# Questions at the Interface: An Antibody Fv Against Sporulation Protein YqfC

Target, sporulation protein YqfC from Bacillales: MAKSFLQQMRKWMTQKMDLPEDVMMDLPRVTMIGQIHIYIENHRGLLTFTDREVRLLLKQGQLLIKGEQFVIKMILPEEILLQGKIVEVIYLEQ

Starting antibody and first template, heavy and light variable domains, each numbered sequentially from its own first residue: VH: EVKLQESGGGLVQPGGSLKLSCATSGFTLINLFSYWVRQTPEKRLEWVAYIIEVISQIYYPDTVKGRFTISRDNAKNTLYLQMSRLKSEDTAMYYCAREDGGKGMGYWGQGTTVTVSS VL: DIVLTQSPSSLSASLGDTITITCHASQNVSKSLSWYQQKPGNIPKLLIYKASRLYTGVPSRFSGSGSGTGFTLTISSLQPEDIATYYCQQRKSNPVTFGGGTKLEIK

Here is the predicted structure of the unmutated complex.
């Protein structure tokens, strides 16, 4: 069995994307892989979690994710991997 | 201004128990992670627990798993560390710390000393 | 467990020098590497996060670099208040681990 899904996804993203690191470290990055995984980097905090709603604090504003059957597969201080049906991804100001 | 203050340290015999407290004030945001970190007499820093407050998920290293319990009283804004079956290797300065917006442990208390000695 | 190995374990330098401290991770931690300063008798303080970003209030003479398994903390124009022990920390994988520390003295 391969390493955890998260480790494989991080490795792929690092190897495939040549993004300016200093710019990308402050911007939220939302990656959807298939229709059942959403990976969020550079968030500033988890504000709400339910099986239908996830709300994250950002450097500026909030990120609201609505859907169904959300499960947190991994969470670190600035990273979260969600599994579930994603219906909406909304940036909220303020 | 964010303030953290630990208390409850002291001298205890091997096999004994202590409960540490960390009173917090001055937070204007919900932080993701609250930590206990200890510093041994040899000045090594060791993580001993954290709680992800919004989802109440708790993690320990194997060195303390089953012996230490982190908990939180939201009404009192207080983080706790219940320590049981203490060993001499648990002798350390115990700090509580808080995550600063994903940047790291940006907020630390002053520490409380735990000495485990026969 | 990810082991962080700091080098050197101690260092003596003159005021105004530029010094370099390294931290090697036993496994890839990407950019999830922080540096902490602990002055004698004081609590640890966050200096650098995400390998290279300065924390609030940290002088620009501090800088960090690296990714993956090799990381460097550089202090330029060394000042008397920089006397401290410096620790690296990874939070990429549980358990959270720290390096063994590098004690810096000014001669």
């Amino acid at each position: 069995m391969a390493k955890s899904f998260l480790q494989q996804m991080r490795k792929w993203m690092t190897q495939k994307m040549d993004l300016p690191e200093d710019v990308m470290m402050d911007l939220p990055r939302v990656t959807m892989i298939g229709q059942i995984h959403i990976y969020i980097e550079n968030h500033r905090g988890l504000l709400t979690f339910t099986d239908r709603e996830v709300r994250l604090l950002l450097k500026q504003g909030q990120l609201l994710i609505k859907g169904e059957q959300f499960v947190i597969k991994m969470i670190l201080p600035e990273e979260i991997l969600l599994q579930g049906k994603i219906v909406e991804v909304i940036y909220l100001e303020q | 201004e964010v303030k953290l203050q630990e208390s409850g340290g002291g001298l205890v015999q091997p096999g004994g128990s202590l409960k540490l407290s960390c009173a917090t004030s001055g937070f204007t945001l919900i932080n993701l992670f609250s930590y206990w970190v200890r510093q041994t007499p040899e000045k090594r820093l060791e993580w001993v627990a954290y709680i992800i407050e919004v989802i109440s998920q708790i993690y320990y290293p194997d060195t303390v798993k089953g012996r230490f319990t982190i908990s939180r009283d939201n009404a009192k804004n207080t983080l706790y560390l219940q320590m049981s079956r203490l060993k001499s290797e648990d002798t350390a300065m115990y700090y509580c710390a808080r995550e600063d917006g994903g940047k790291g442990m940006g907020y630390w208390g002053q520490g409380t000393t735990v000495t485990v000695s026969s | 467990d990810i082991v962080l190995t700091q080098s050197p374990s101690s260092l003596s330098a003159s005021l105004g020098d530029t010094i370099t401290i390294t931290c090697h991770a036993s496994q890839n931690v990407s950019k999830s590497l922080s540096w902490y300063q602990q002055k004698p008798g004081n609590i640890p303080k966050l200096l650098i996060y995400k390998a290279s970003r300065l924390y609030t209030g940290v002088p620009s003479r501090f800088s960090g670099s690296g990714s993956g398994t090799g990381f460097t903390l550089t202090i330029s124009s060394l000042q008397p208040e920089d006397i401290a022990t410096y620790y690296c920390q990874q939070r990429k994988s549980n358990p959270v681990t720290f390096g063994g520390g590098t004690k810096l003295e000014i001669k």

Every structure and outcome below is computed, not measured, so experiments could disagree with what is said here about binding.

## Heavy-chain CDR-H1 and CDR-H2, with light-chain CDR-L2

**Problem.** Is complex formation with the target favoured or disfavoured by heavy-chain L29V in CDR-H1 together with heavy-chain I52L in CDR-H2?

**Solution.** Disfavoured, the model predicts, so the template stays as it is. In the template, heavy-chain Ile52 lies against the target's Ile75, while Leu29 has no steady contact. With both substitutions, neither residue can be placed reliably. Leucine is as greasy as isoleucine but branches differently, so shape may matter at position 52, though the pair cannot be separated.

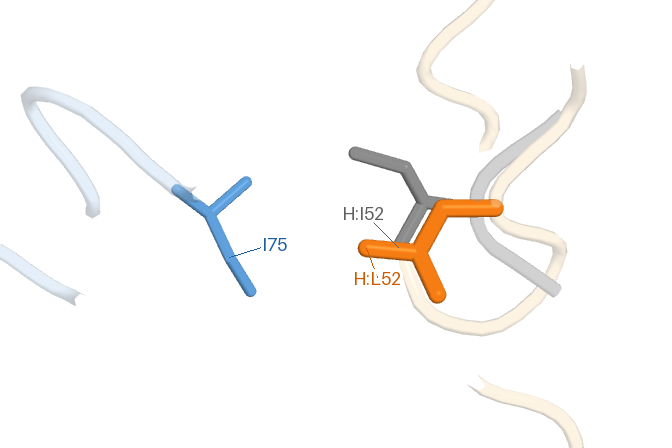
Heavy-chain I52L near the target's Ile75, with the old side chain in gray, the new one in orange and the target in blue. In every panel, a dashed line is a polar contact in that particular model; the discussion ignores those that don't recur across predictions.

**Problem.** What does heavy-chain I55S in CDR-H2, combined with light-chain K50E in CDR-L2, do to the strength of the complex?

**Solution.** It is predicted to weaken it greatly, and neither substitution is kept. Heavy-chain Ile55 sits against the target's Phe49 and Ile72. Light-chain Lys50 touches Met25, hydrogen-bonds to Asn42 and forms a salt bridge with Glu78. The candidate has no dependable placement for either new residue. A likely reason is that Glu50 would put a negative charge where the template pairs a positive one with Glu78, but Ser55 may share the blame.

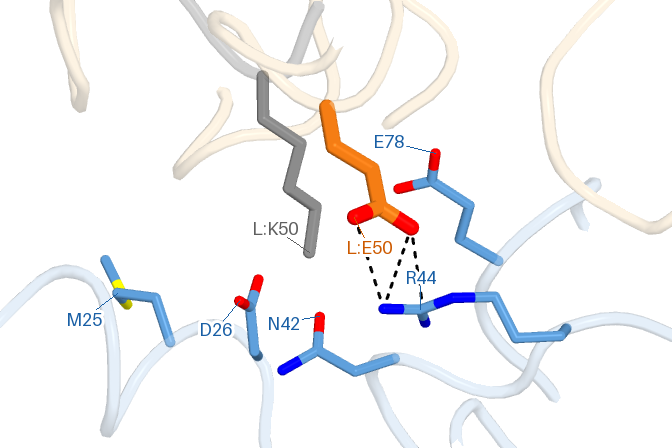
Light-chain K50E, drawn with the target's Met25, Asp26, Asn42, Arg44 and Glu78.

## Light-chain CDR-L3

**Problem.** True or false: with light-chain R91H and K92R, the binder no longer binds the target as well as the template.

**Solution.** False; it is predicted to bind far better. Light-chain Arg91 touches only the target's Pro77, whereas His91 reaches Pro77 and hydrogen-bonds to Glu78. Lys92 lies beside Arg10, a like charge; Arg92 instead lies against Leu76 and forms a salt bridge with Glu79. Trading a like-charge neighbour for an opposite one plausibly helps, even though Lys50 loses its salt bridge with Glu78. Both substitutions carry forward into a new template.

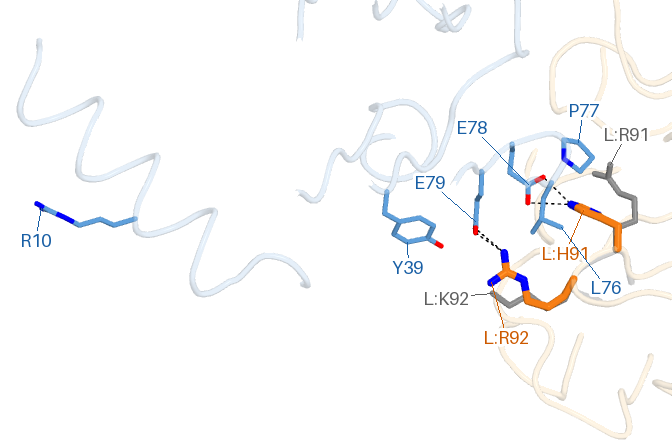
Light-chain R91H and K92R, drawn with the target's Arg10, Tyr39, Leu76, Pro77, Glu78 and Glu79.

## Heavy-chain CDR-H2 and CDR-H1, facing light-chain CDR-L2

**Problem.** Is complex formation with the target favoured or disfavoured by heavy-chain V54Y in CDR-H2 and light-chain R53K in CDR-L2?

**Solution.** Strongly disfavoured, by prediction; the template is unchanged. Heavy-chain Val54 nestles against the target's Leu46, Leu47 and Thr48. Light-chain Arg53 contacts Met25, hydrogen-bonds to the backbone of Asp22 and forms a salt bridge with Asp26. The candidate places neither new residue with confidence. Tyrosine is much larger than valine and may not fit, but the contribution of Lys53 remains unknown.

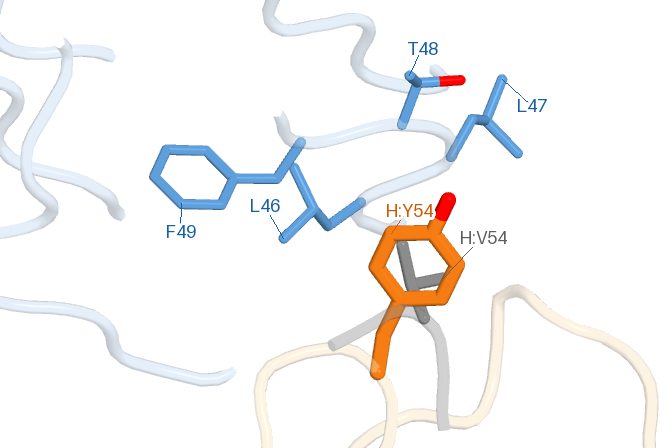
Heavy-chain V54Y, drawn with the target's Leu46, Leu47, Thr48 and Phe49.

**Problem.** What does heavy-chain Y35F in CDR-H1, paired with light-chain R53Y in CDR-L2, do to the strength of the complex?

**Solution.** The pair is predicted to weaken it, so the template stands. Light-chain Tyr53 still leans on the target's Asp26 but loses the salt bridge and the hydrogen bond to the Asp22 backbone. Heavy-chain Tyr35 merely grazes Pro77, and Phe35 has no steady contact. The missing positive charge at position 53 is the likelier cause, though not a proven one.

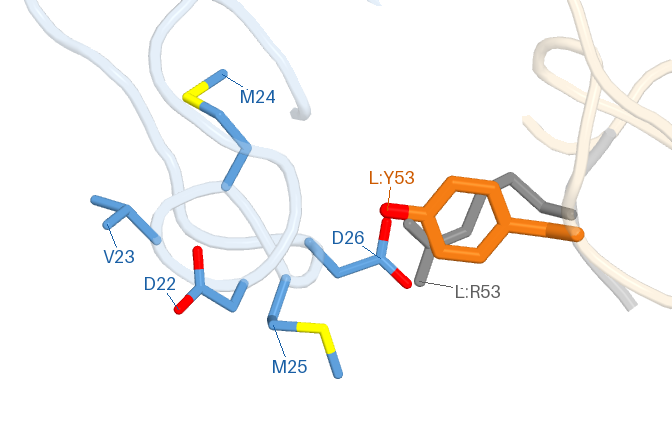
Light-chain R53Y, drawn with the target's Asp22, Val23, Met24, Met25 and Asp26.

**Problem.** True or false: with light-chain R53L in CDR-L2 and H91G in CDR-L3, the binder no longer binds the target as well as the template.

**Solution.** True; it is predicted to bind less well, and both changes are dropped. Light-chain Leu53 keeps its contact with the target's Met25 but gives up the polar links to Asp22 and Asp26. Gly91 only brushes Leu76, losing Pro77 and the hydrogen bond to Glu78. Neither replacement has a side chain able to make those polar contacts, which probably explains the loss without showing which matters more.

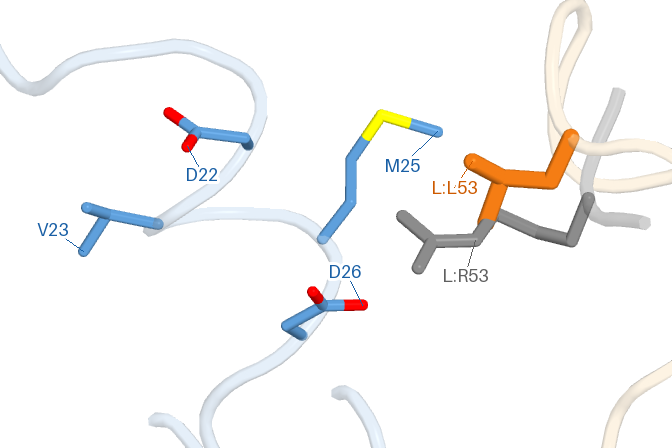
Light-chain R53L, drawn with the target's Asp22, Val23, Met25 and Asp26.

## Heavy-chain CDR-H1 and CDR-H3

**Problem.** Is complex formation with the target favoured or disfavoured by heavy-chain L32A in CDR-H1 and G102Q in CDR-H3?

**Solution.** Strongly disfavoured, according to the prediction, leaving the template in place. Heavy-chain Leu32 rests on the target's Gly45, and Gly102 skims His43, Arg44, Pro77 and Glu78. Neither Ala32 nor Gln102 is placed reliably. Glutamine may be too bulky where glycine passes so close to the target, but the smaller Ala32 could also be responsible.

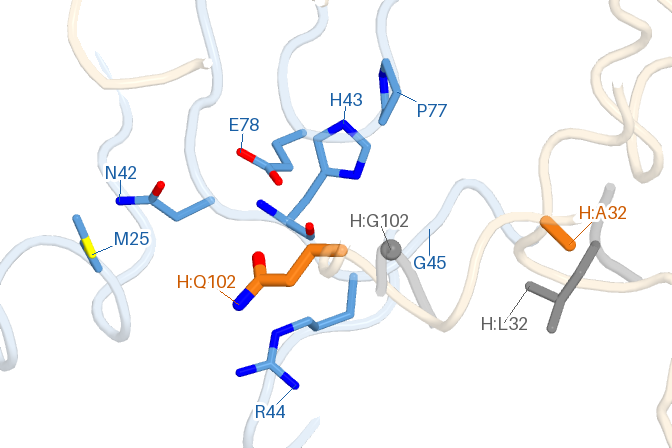
Heavy-chain G102Q and L32A, drawn with the target's Met25, Asn42, His43, Arg44, Gly45, Pro77 and Glu78.

**Problem.** What do heavy-chain Y35S in CDR-H1 and G101S in CDR-H3 do to the strength of the complex?

**Solution.** Together they are predicted to weaken it severely, and the template is retained. The whole binding pose shifts. Heavy-chain Leu29 gains contact with the target's Gly45 and Leu47, while Val54 loses Thr48 and Ile55 loses Phe49. Ser35 has no steady contact, and Ser101 just skims Arg44 and Glu78. These modest local changes do not explain so large a drop.

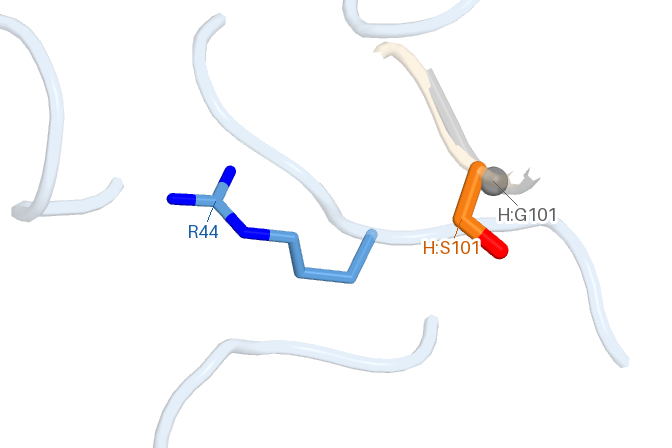
Heavy-chain G101S near the target's Arg44, with the old binder laid onto the new pose.

## Light-chain CDR-L3 alongside the heavy-chain loops

**Problem.** True or false: with heavy-chain F33R in CDR-H1 and light-chain R92D in CDR-L3, the binder no longer binds the target as well as the template.

**Solution.** True; it is predicted to bind far less well, so neither is adopted. Heavy-chain Phe33 lies against the target's Ile75, Leu76 and Pro77, and light-chain Arg92 pairs with Glu79. Both new residues lack a trustworthy placement. The pair would put a charge among greasy neighbours and a negative residue near Glu79, two plausible faults that this candidate cannot disentangle.

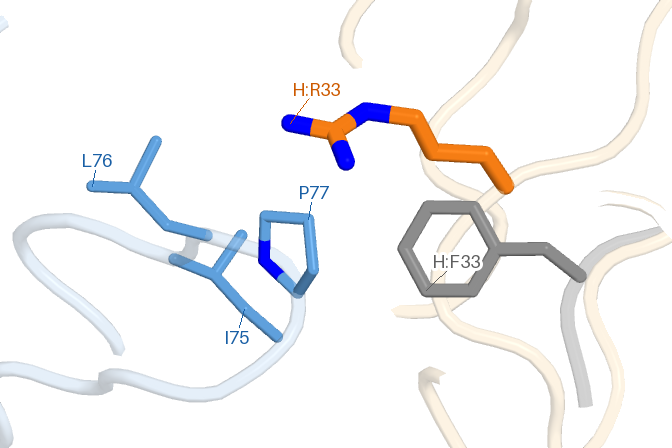
Heavy-chain F33R, drawn with the target's Ile75, Leu76 and Pro77.

**Problem.** Is complex formation with the target favoured or disfavoured by heavy-chain K103L in CDR-H3 and light-chain R92K in CDR-L3?

**Solution.** It is predicted to be disfavoured, and the template is not replaced. Heavy-chain Lys103 sits near the target's Arg44, a like charge; Leu103 removes that clash and rests on Arg44. Light-chain Lys92, however, loses Leu76 and the salt bridge with Glu79, and returns to the neighbourhood of Arg10. That lost pairing probably outweighs any relief at position 103.

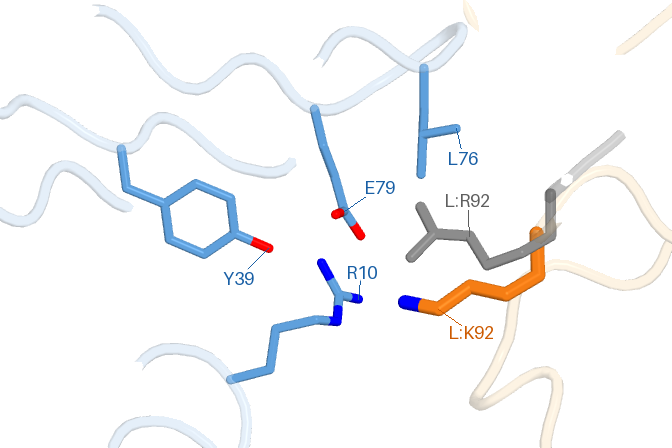
Light-chain R92K, drawn with the target's Arg10, Tyr39, Leu76 and Glu79.

**Problem.** What does heavy-chain E99R in CDR-H3, again with light-chain R92K, do to the strength of the complex?

**Solution.** A large weakening is predicted, and the template remains. Heavy-chain Glu99 contacts the target's Pro77, while light-chain Arg92 holds Glu79; neither replacement is positioned convincingly. Reversing the charge at position 99 may hurt, but a contact with proline alone does not say why.

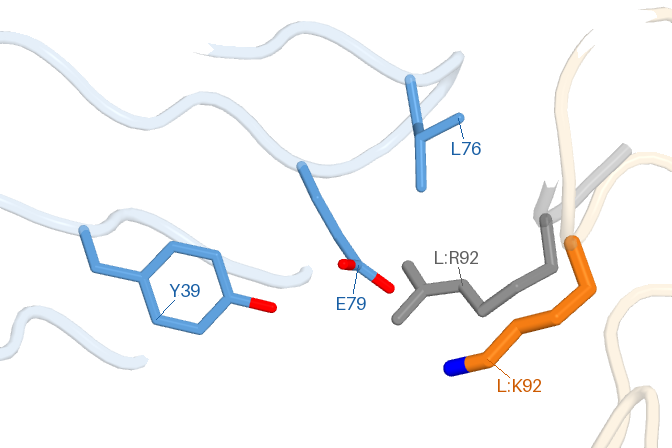
Light-chain R92K, drawn with the target's Tyr39, Leu76 and Glu79.

**Problem.** True or false: with heavy-chain G101Y in CDR-H3 and light-chain K50L in CDR-L2, the binder no longer binds the target as well as the template.

**Solution.** True; the prediction is much poorer binding, and the template persists. Light-chain Lys50 now hydrogen-bonds to the target's Asn42 and to the backbone of Met25, and touches Glu78. Leucine's side chain can form no such hydrogen bonds, a probable part of the loss. Heavy-chain Gly101 only grazes Arg44, and the model finds no secure position for Tyr101 or Leu50.

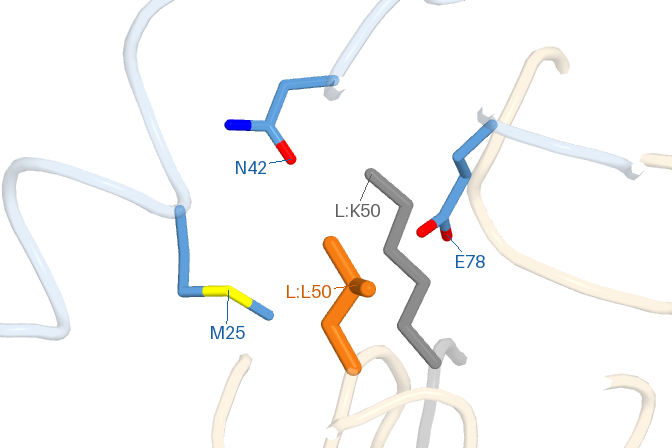
Light-chain K50L, drawn with the target's Met25, Asn42 and Glu78.

**Problem.** Is complex formation with the target favoured or disfavoured by heavy-chain Q57M in CDR-H2 and light-chain R92K in CDR-L3?

**Solution.** Disfavoured, in the model's prediction, so the template keeps its place. Heavy-chain residue 57 has no steady contact with the target before or after. Light-chain Lys92 only skims Leu76 and Glu79, without Arg92's salt bridge. The contacts therefore point towards position 92, although Met57 is not formally cleared.

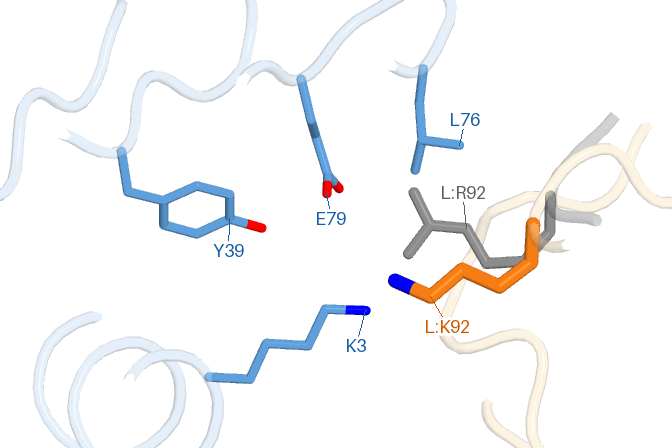
Light-chain R92K, drawn with the target's Lys3, Tyr39, Leu76 and Glu79.

**Problem.** What do heavy-chain V54I in CDR-H2 and light-chain R92G in CDR-L3 do to the strength of the complex?

**Solution.** They are predicted to weaken it greatly, and neither is kept. Heavy-chain Ile54 holds on to the target's Leu47 but loses Leu46 and Thr48. Light-chain Gly92 barely meets Leu76, and neighbouring His91 loses its hydrogen bond to Glu78. Glycine has no charge to offer Glu79, a likely contributor, with Ile54's share unresolved.

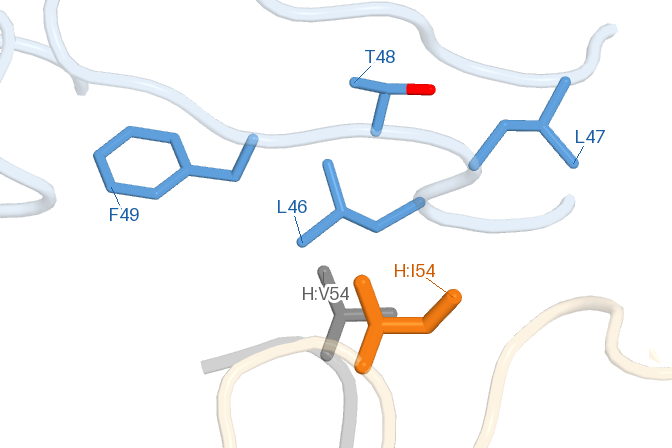
Heavy-chain V54I, drawn with the target's Leu46, Leu47, Thr48 and Phe49.

## Heavy-chain CDR-H3 and light-chain CDR-L1

**Problem.** True or false: with heavy-chain G101R in CDR-H3 and light-chain S30K in CDR-L1, the binder no longer binds the target as well as the template.

**Solution.** False; it is predicted to bind better. Light-chain Ser30 has no steady contact, whereas Lys30 hydrogen-bonds to the target's Tyr39 and forms a salt bridge with Glu41. Heavy-chain Gly101 grazes Arg44; Arg101 lies against Arg44 and Leu57. The new opposite-charge pair at Glu41 is a plausible source of the gain, but Arg101 may contribute. Both substitutions are adopted.

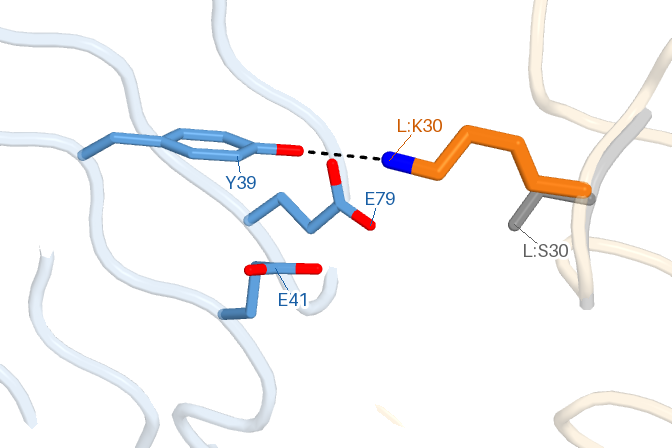
Light-chain S30K, drawn with the target's Tyr39, Glu41 and Glu79.

This last candidate is the overall best. It carries heavy-chain G101R and light-chain S30K, R91H and K92R, and is predicted to bind far better than the starting antibody, with moderate confidence in its interface.

Final design, heavy and light variable domains: VH: EVKLQESGGGLVQPGGSLKLSCATSGFTLINLFSYWVRQTPEKRLEWVAYIIEVISQIYYPDTVKGRFTISRDNAKNTLYLQMSRLKSEDTAMYYCAREDRGKGMGYWGQGTTVTVSS VL: DIVLTQSPSSLSASLGDTITITCHASQNVKKSLSWYQQKPGNIPKLLIYKASRLYTGVPSRFSGSGSGTGFTLTISSLQPEDIATYYCQQHRSNPVTFGGGTKLEIK

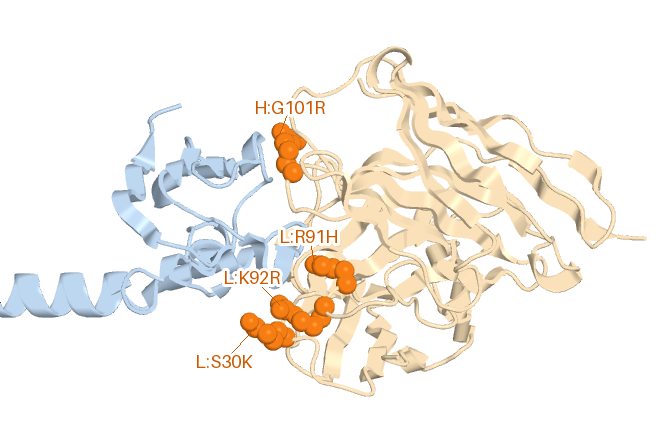
The whole final complex, with the target in pale blue, the binder in pale orange and the side chains that differ from the start as orange spheres.

## What this target wants from a binder

The predictions favor a positively charged light chain facing the target's acidic residues. Arg92 suits Glu79: lysine, aspartate and glycine there all appear in weaker candidates. Arg53 suits Asp26, with lysine, tyrosine and leucine all faring worse in combination. Lys50 serves Asn42 and Met25, and both glutamate and leucine accompany large losses. Lys30 reaches Glu41, and His91 adds a hydrogen bond to Glu78.

The heavy chain calls for greasy side chains: Phe33 and Ile52 at Ile75, Val54 at Leu46 and Thr48, and Ile55 at Phe49 and Ile72. Avoid charge at 33 or a polar residue at 55, and be wary of anything larger than valine at 54. At position 101, arginine appears in the best design, while serine and tyrosine appear in poor ones.

Most of these lessons come from paired substitutions, so they are leanings rather than rules. Testing each change alone would show which ones matter.